Nanobody mutations against a RelE/ParE family toxin

The target is a bacterial type II toxin-antitoxin system RelE/ParE family toxin.

Target sequence: MKRVTFHEDADAELIEAARYYEARTPSLGLALLLDIEDAVEQIQANPKAFPLVGTEVRHKLLRRFPYSVMYAIEPDRIRVVAVAHQRRRPSYWLHRLT

Starting nanobody, numbered sequentially along the chain: EVQLLESGGGEVQPGGSLRLSCAASGFDESPYMPSWYRQAPGKQREWVSTILHGSYTVYAESVKGRFTISRDNAKNTLYLQMSSLRAEDTAVYYCAALKRESEKGVYVVFDPDVYWGQGTLVTVKP

A model of the two together, with the target as the first chain:
């Protein structure tokens, strides 16, 4: 399986989301992180299973949180370019592909 | 039964370093997501760091660049290397683990089985 890496801005989004939920309810931030781990495992197992957004980026909706894992398949890795809240402007992460 | 035991806490001067350990048992090869949390006096418990997907490390912004989470799978031990410590890092530090349900193949994220240690106190003197 290809290794998964996170763009620095995707990493920041993940951290902020975890902080946001943990501040609301103890252990809820941990639950978000687990849901992301499940999504990453499913992406690694079948990188092409989830819908394209545009030509190169795919997305996987989280089961229980209003976020999507936005990722690209590269020759040597799967690159997560965003952990995108559903209310964010569509394609705001496009500049991260370059 | 899953048990988590933290150690390595103590008093340290500002700018100092400490290494926390969390010995884990009862995880009979089941996958889990190891994490560190902390709780300062009179405040809510806050997330510090987690290892995702076996090897990807993530940190709260307040500790990024100063703390390093790691794991020794042979010893079933989670570590938190803390450096450049500040007064605001004073807290009880807890390790946590979320055990995945192996029988179902898919983990249900809300109301997970989260296992907590009893905590270890870190005091950074003013």
């Amino acid at each position: 399986m290809k290794r998964v890496t996170f763009h620095e801005d995707a990493d920041a989004e993940l951290i902020e989301a975890a902080r946001y939920y943990e501040a609301r309810t103890p252990s809820l931030g941990l639950a978000l992180l687990l849901d992301i781990e499940d999504a990453v495992e499913q992406i690694q197992a079948n990188p092409k299973a989830f819908p394209l957004v545009g030509t190169e980026v795919r997305h996987k909706l989280l089961r229980r949180f209003p976020y999507s894992v936005m990722y690209a398949i590269e020759p040597d890795r799967i690159r997560v370019v965003a952990v995108a809240h559903q209310r964010r402007r569509p394609s705001y992460w496009l500049h991260r592909l370059t | 039964e899953v048990q988590l035991l933290e150690s390595g806490g103590g008093e340290v001067q500002p700018g100092g370093s400490l290494r926390l350990s969390c010995a884990a048992s009862g995880f009979d090869e089941s996958p889990y997501m190891p994490s560190w949390y902390r709780q300062a006096p009179g405040k809510q418990r806050e997330w510090v760091s987690t290892i995702l997907h076996g090897s990807y490390t993530v940190y709260a912004e307040s500790v990024k660049g100063r703390f390093t989470i790691s794991r020794d799978n042979a010893k079933n031990t989670l570590y938190l290397q803390m450096s450049s410590l500040r007064a605001e890092d004073t807290a009880v530090y807890y390790c946590a683990a979320l055990k995945r349900e192996s029988e179902k193949g898919v983990y249900v994220v809300f109301d997970p089985d989260v296992y907590w240690g009893q905590g270890t106190l870190v005091t950074v003197k003013p």

All structures and outcomes here are computed predictions, plausible but not verified by measurement.

Trial 1. Arg100→His + Val106→Trp. In the binder's CDR3, Arg100 rests on target Leu34 and forms salt bridges with target Asp38 and Glu41, while Val106 grazes target Arg63. The variant underperforms the starting design in silico and is dropped. It cannot be placed reliably on the target, but losing a positive charge beside acidic residues is a plausible cost.

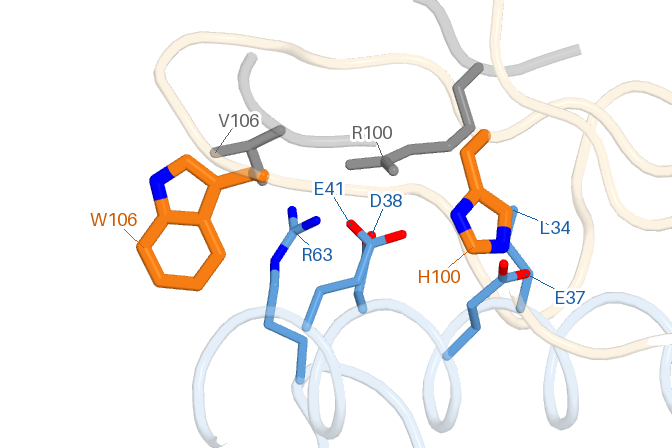
Arg100→His + Val106→Trp overlaid on the earlier pose, with old side chains gray, new ones orange, and target residues including Leu34, Asp38, Glu41 and Arg63 blue. Only one of the repeated predictions is pictured each time, with dashes for its possible hydrogen bonds; the discussion ignores those that don't recur across predictions.

Trial 2. Leu52→Ile + His53→Tyr + Arg100→Asn. In CDR2, Leu52 lies against target Leu33, and His53 contacts target Val40 and Glu41, hydrogen bonding to Gln44 and, through its backbone, Glu37. Arg100 pairs with target Asp38 and Glu41. Predicted affinity falls, so the starting design stays. The binding geometry is uncertain; removing arginine's charge may again contribute.

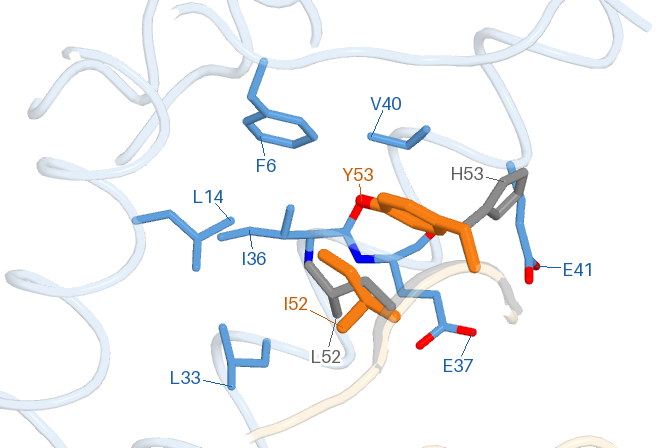
Leu52→Ile + His53→Tyr beside target Leu33, Glu37, Val40 and Glu41.

Trial 3. Val58→Tyr + Tyr107→Met. Val58 in CDR2 meets target Leu14, and Tyr107 in CDR3 brushes target Asp38 and Arg63. The pair comes out behind in the prediction and is discarded. No dependable complex emerges, so it is only a guess that tyrosine is too bulky beside target Leu14.

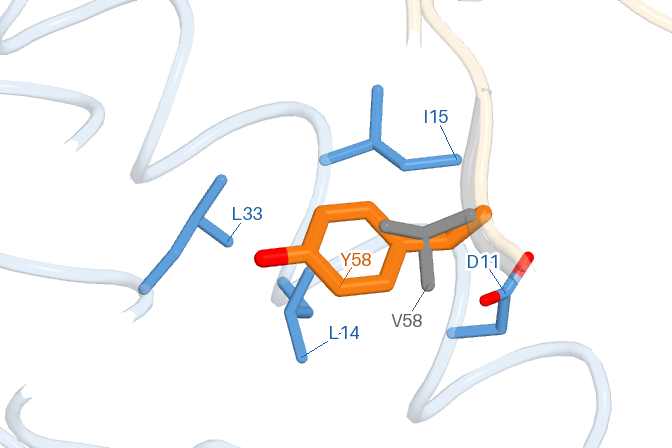
Val58→Tyr overlaid on the earlier pose, with target Asp11, Leu14, Ile15 and Leu33.

Trial 4. Met33→Tyr + His53→Lys. Met33 in CDR1 lies across target Leu30, Leu33, Leu34 and Glu37, while His53 reaches target Glu37, Val40, Glu41 and Gln44. This variant underperforms in silico and is not kept. Its placement is unresolved, though a rigid ring may follow the leucine surface less well than flexible methionine.

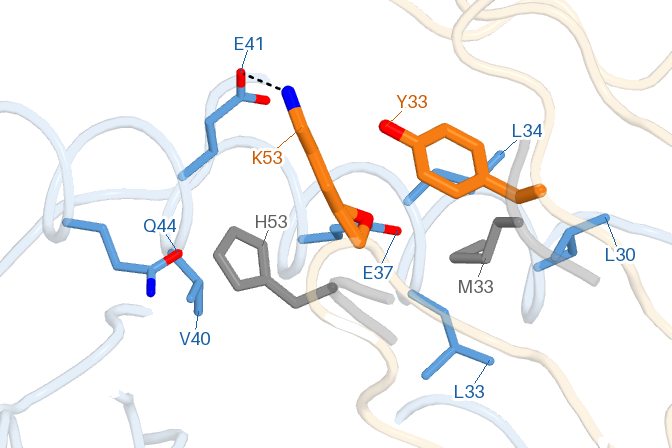
Met33→Tyr + His53→Lys with target Leu30, Leu33, Leu34, Glu37 and Glu41.

Trial 5. Leu52→Asn + Val109→Met. Leu52 covers target Leu33, and Val109 in CDR3 sits at the fringe of target Asp35 and Arg64. Predicted affinity falls, leaving the starting design in place. The model gives no trustworthy arrangement, but polar asparagine is probably a poor partner for a target leucine.

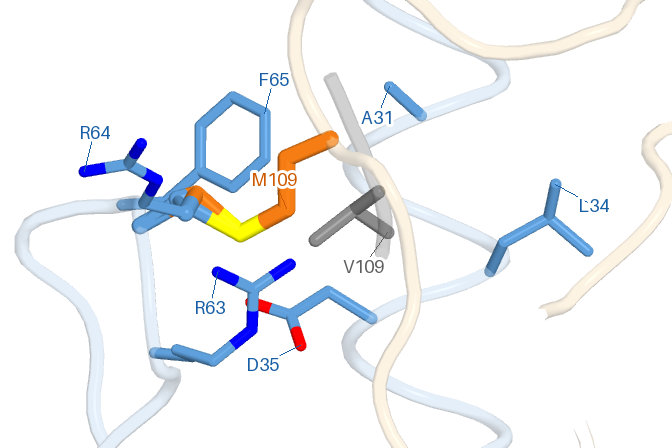
Val109→Met near target Asp35, Arg63, Arg64 and Phe65.

Trial 6. Leu52→Phe + His53→Lys + Leu98→Ala. Leu52 touches target Leu33, His53 hydrogen bonds to target Glu37 and Gln44, and Leu98 in CDR3 presses on target Leu30 and Leu34. The variant comes out ahead in the prediction and becomes the best design so far. Phe52 spans target Leu14, Leu33 and Glu37. Lys53 keeps the backbone hydrogen bond, loses the one to target Gln44 and forms a salt bridge with target Glu41. Ala98 retains only faint contact, and Arg100 switches a salt bridge from target Asp38 to Glu37. Broader hydrophobic coverage and the new charge pair probably help, although no mutation is isolated.

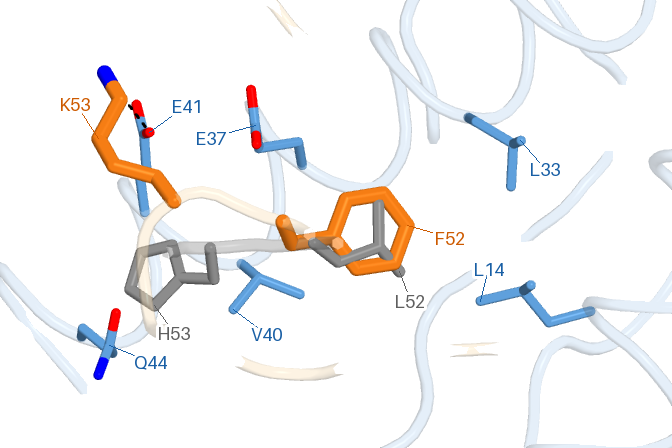
Leu52→Phe + His53→Lys with target Leu14, Leu33, Glu37 and Glu41.

Trial 7. Lys99→Arg + Pro112→Ile. Both sit in CDR3, where Lys99 has no lasting target contact and Pro112 rests on target Ala31 and Leu34. Predicted affinity rises, and both mutations are carried forward. Ile112 adds target Leu30 to proline's contacts, while Arg99 only skims target Leu34. Arg100 trades target Glu37 for Asp35, coming close to the like-charged target Arg64. The gain may reflect isoleucine covering more of the nonpolar helix face.

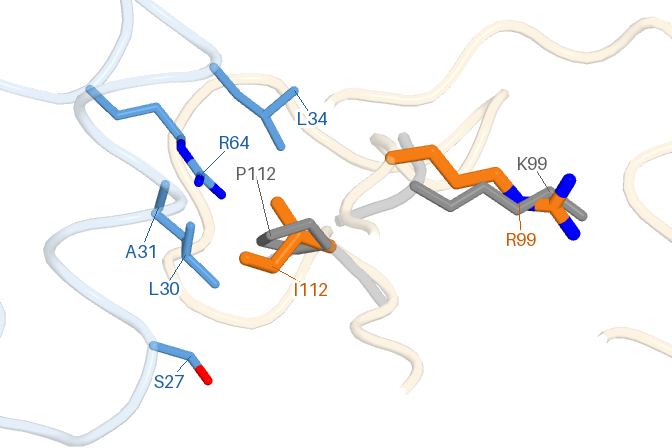
Lys99→Arg + Pro112→Ile beside target Leu30, Ala31 and Leu34.

Trial 8. Ser35→Asp + Ile112→Ser + Val114→Glu. Ser35 in CDR1 grazes target Leu30, Val114 in CDR3 sits against it, and Ile112 covers target Leu30, Ala31 and Leu34. Predicted affinity falls sharply, and the trial 7 design stands. No reliable binding mode is found. Surrounding target Leu30 with charged and polar groups likely costs hydrophobic contact and makes shedding water harder.

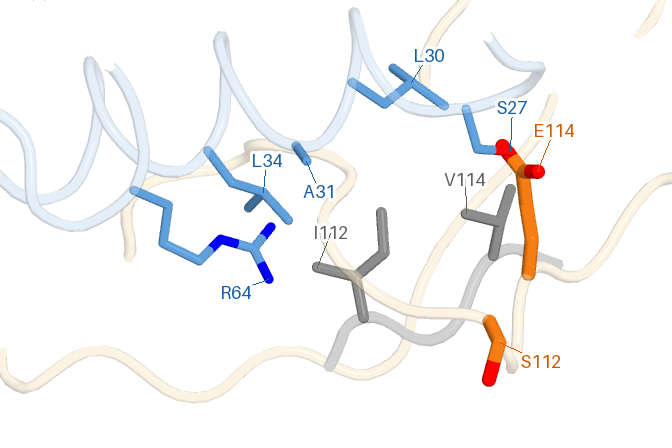
Ile112→Ser + Val114→Glu overlaid on the earlier pose, with target Leu30, Ala31 and Leu34.

Trial 9. Arg99→Tyr + Ile112→Leu. Arg99 lightly touches target Leu34, and Ile112 lies on target Leu30, Ala31 and Leu34. The variant comes out far behind in the prediction and is dropped. Its contacts are too uncertain to explain this. Leucine preserves hydrophobicity, so isoleucine's branching may matter, or Tyr99 may disturb the loop.

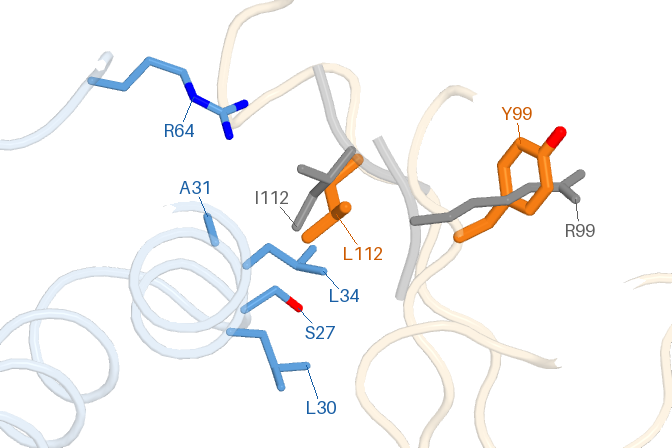
Arg99→Tyr + Ile112→Leu near target Leu30, Ala31 and Leu34.

Trial 10. Tyr56→Asn + Val108→Tyr + Ile112→Phe. Tyr56 in CDR2 meets target Phe6 and hydrogen bonds to target Asp11, Val108 brushes target Arg64, and Ile112 covers target Leu30, Ala31 and Leu34. The set underperforms by a wide margin in silico and is discarded. Asn56 exchanges both contacts for a hydrogen bond to the backbone of target Val4, Tyr108 finds no regular partner, and Phe112 misses target Leu30. Lost packing at both patches is a likely cause.

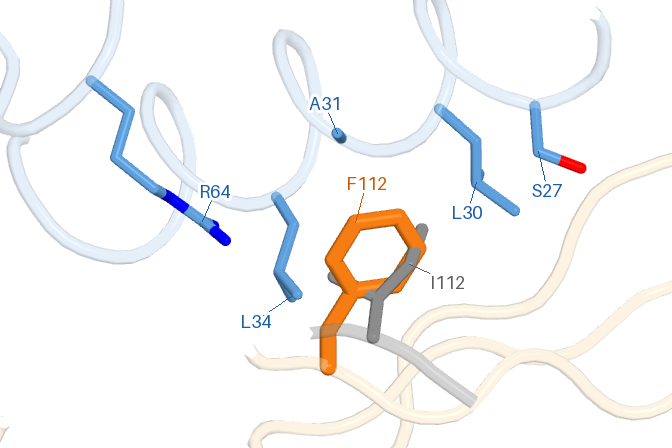
Ile112→Phe with target Ser27, Leu30, Ala31 and Leu34.

Trial 11. Ser35→Trp + Val106→Glu + Ile112→Asp. Ser35 just reaches target Leu30, Val106 leans on target Arg63, and Ile112 contacts target Leu30, Ala31 and Leu34. Predicted affinity falls steeply, and nothing is kept. The complex is poorly defined. Aspartate on a nonpolar patch is a reasonable suspect, as is crowding by tryptophan.

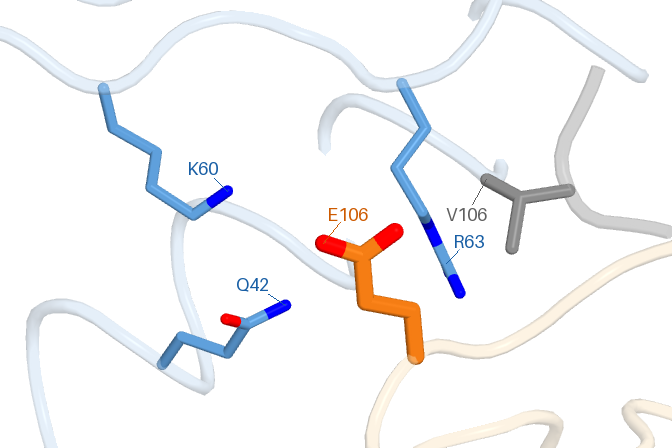
Val106→Glu overlaid on the earlier pose, with target Gln42, Lys60 and Arg63.

Trial 12. Tyr56→His + Val58→Leu + Phe110→Asn. Tyr56 engages target Phe6 and Asp11. In the best design so far, Val58 only grazes target Asp11 and Leu14, as Phe110 in CDR3 does target Arg64. The variant comes out far ahead in the prediction, and all three mutations are kept. His56 preserves the ring contact and hydrogen bond, Leu58 settles against target Asp11, Leu14 and Ile15, and Asn110 skims target Thr25, Leu28 and Ala31. Lys53 gains packing with target Glu41, while framework Lys64 loses its salt bridge to target Asp11. Leucine's longer reach plausibly fills a gap, though the other mutations may share the credit.

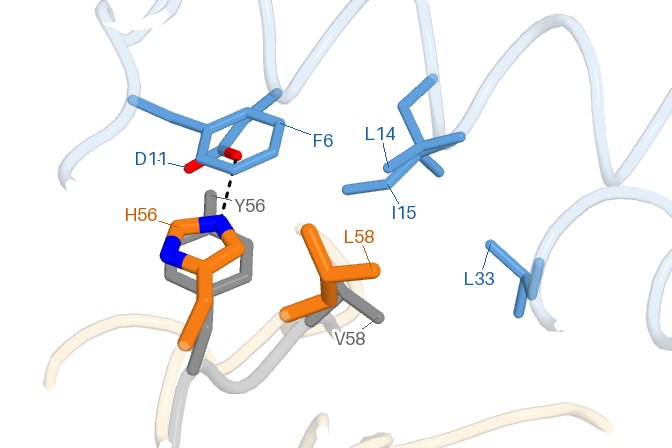
Tyr56→His + Val58→Leu beside target Phe6, Asp11, Leu14 and Ile15.

Trial 13. Met33→Ile + Phe52→Leu + Lys53→Arg. Met33 contacts target Leu33, Leu34 and Glu37, Phe52 spans target Leu14, Leu33, Ile36 and Glu37, and Lys53 pairs with target Glu41. The variant underperforms the trial 12 design in silico and is dropped. Ile33 keeps the same partners, but Leu52 retains only target Glu37. Arg53 gives up the salt bridge and hydrogen bonds to target Gln44. The missing ring contacts and charge pair probably account for the decline.

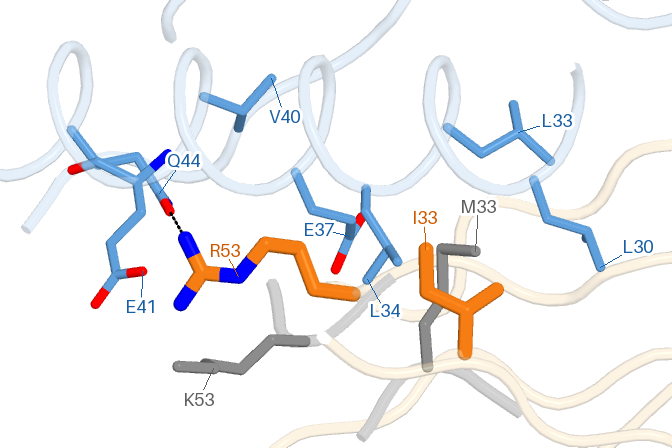
Met33→Ile + Lys53→Arg with target Leu33, Leu34, Glu37, Glu41 and Gln44.

Trial 14. Met33→Phe + Phe52→Met + Ala98→Phe. Met33 lies on target Leu33, Leu34 and Glu37, Phe52 bridges that helix and target Leu14, and Ala98 meets target Leu30. Predicted affinity falls markedly, so the trial 12 design remains. Phe33 loses target Glu37, Met52 loses target Leu14 and Leu33, and Phe98 contacts target Leu34 instead. Arg100 leaves target Ala31, Asp35 and Arg64 for Asp38. The added rings may displace CDR3 while methionine leaves the site at position 52 underfilled.

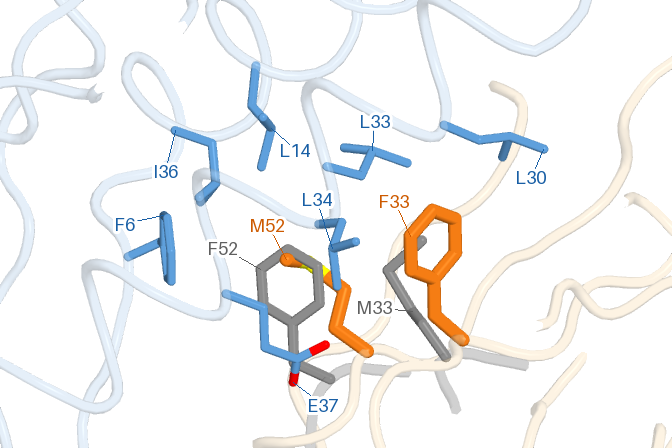
Met33→Phe + Phe52→Met near target Leu14, Leu33, Leu34, Ile36 and Glu37.

Trial 15. Ala98→Phe + Val106→Gln. Ala98 rests on target Leu30, and Val106 brushes target Arg63 and Arg64. This pair lands far behind in the prediction and is discarded. Phe98 reaches target Leu30 and Leu34, while Gln106 holds no contact. The binder shifts, with its Tyr32 moving onto target Leu34 and Glu37 as its Met33 loses target Leu33, Leu34 and Glu37. Bulk at position 98 seems to gain local contact at the expense of the wider fit.

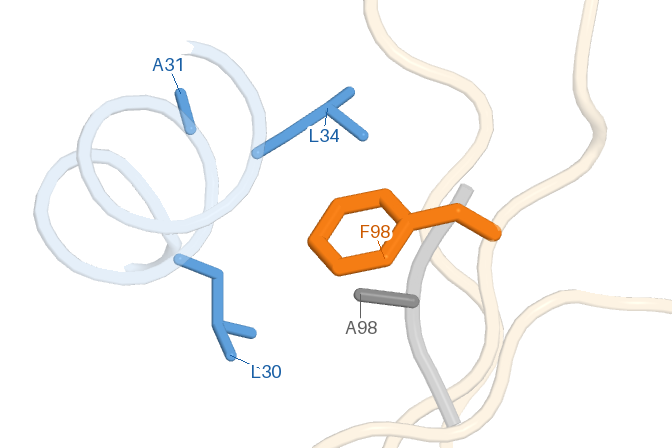
Ala98→Phe beside target Leu30, Ala31 and Leu34.

Trial 16. Ile51→Phe + Val114→Ala. Ile51 in CDR2 is marginally in touch with target Glu37, and Val114 sits against target Leu30. In silico the variant underperforms heavily, and neither mutation is kept. Phe51 stays marginal, and Ala114 only grazes target Ser27 and Leu30. Binder Asp111 gains a salt bridge with target Arg64, but Val109 loses that residue and Ile112 loses target Ser27. Alanine may be too short to support CDR3 packing, although strain from Phe51 is also possible.

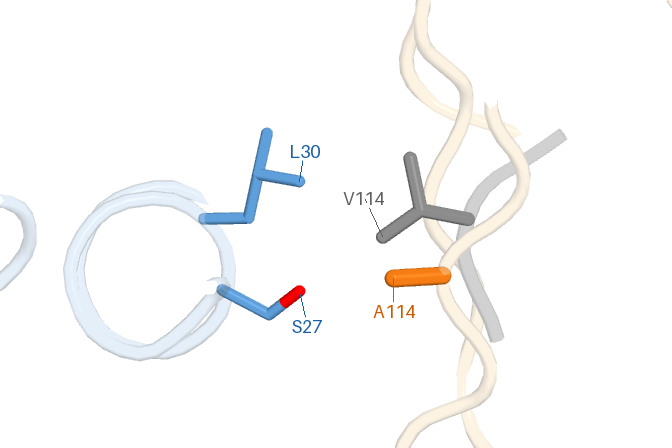
Val114→Ala with target Ser27 and Leu30.

Trial 17. Gly54→Asn + Tyr107→Asp. Neither Gly54 in CDR2 nor Tyr107 in CDR3 consistently touches the target at this stage. The variant outperforms the trial 12 design in silico and becomes the best design so far. Asn54 lightly touches target Val4, Val40 and Gln44, and Asp107 has no stable partner. These slight contacts do not explain the gain.

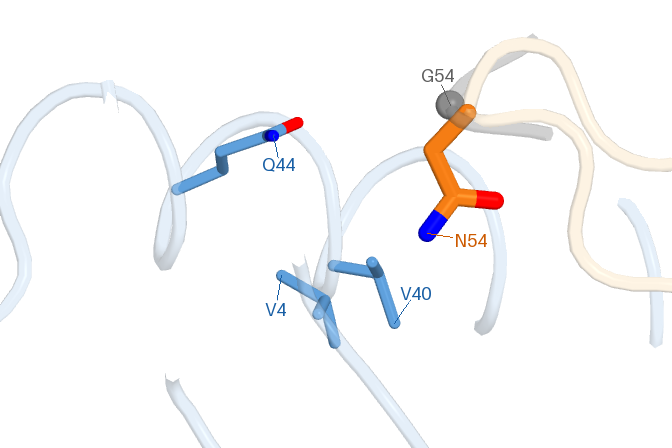
Gly54→Asn near target Val4, Val40 and Gln44.

Trial 18. Phe52→Tyr + Asn54→Gly + Arg99→Phe. Phe52 fits among target Leu14, Leu33, Ile36 and Glu37, Asn54 skims target Val4, Val40 and Gln44, and Arg99 grazes target Leu34. Predicted affinity falls sharply, and the variant is dropped. Tyr52 loses target Leu14 and Leu33, Gly54 falls out of contact, and Phe99 remains peripheral. Lys53, Ala98 and Arg100 also lose packing. The added hydroxyl may fit poorly among the leucines, though the other mutations could contribute.

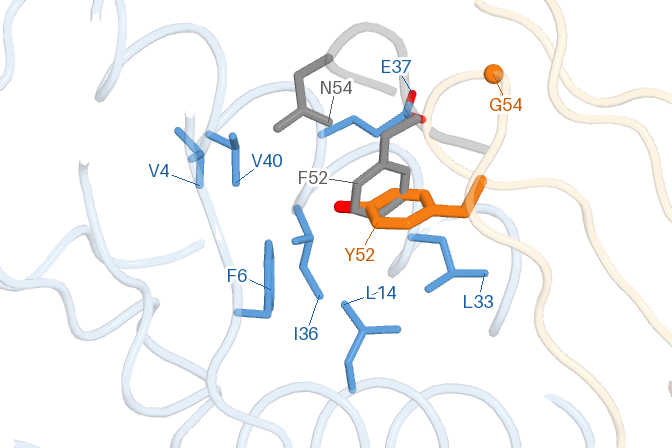
Phe52→Tyr + Asn54→Gly with target Val4, Leu14, Leu33, Ile36 and Glu37.

The best design overall comes from trial 17. It carries Leu52→Phe + His53→Lys + Gly54→Asn + Tyr56→His + Val58→Leu + Leu98→Ala + Lys99→Arg + Tyr107→Asp + Phe110→Asn + Pro112→Ile. It far outperforms the starting design in silico, and its interface is modelled with confidence.

Final sequence: EVQLLESGGGEVQPGGSLRLSCAASGFDESPYMPSWYRQAPGKQREWVSTIFKNSHTLYAESVKGRFTISRDNAKNTLYLQMSSLRAEDTAVYYCAAARRESEKGVDVVNDIDVYWGQGTLVTVKP

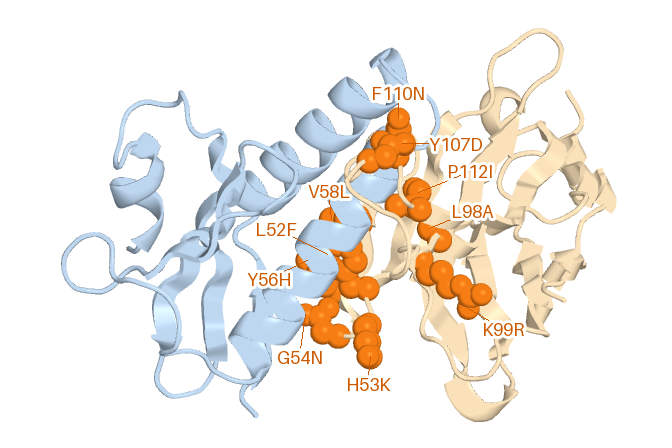
The whole final complex, with the target pale blue, the binder pale orange and side chains that differ from the start as orange spheres.

The predictions favor a binder that covers the target's hydrophobic helix faces, at Leu14 and Ile15 and from Leu30 to Ile36, with closely fitted nonpolar side chains. In the binder's CDR2, this means phenylalanine at 52 to bridge both faces and leucine at 58 against target Leu14 and Ile15, supported by the unchanged Trp47 and Thr50. Along target Leu30, Leu33 and Leu34, the preferred binder residues are flexible Met33, small Ala98, and branched Ile112 and Val114.

Around that core, the predictions favor binder Lys53 opposite target Glu41, binder Arg100 within reach of target Asp35, and a hydrogen-bonding ring at 56, such as histidine, that meets both target Phe6 and Asp11. They disfavor charged or polar replacements at 112 and 114, shortening at 114, removal of the charge at 100, and large rings at 33, 58 and 98. Even close substitutes, such as tyrosine at 52 or leucine at 112, appear in variants with much lower predicted affinity. Because every trial combines mutations, these preferences are inferences from recurring patterns and modelled contacts.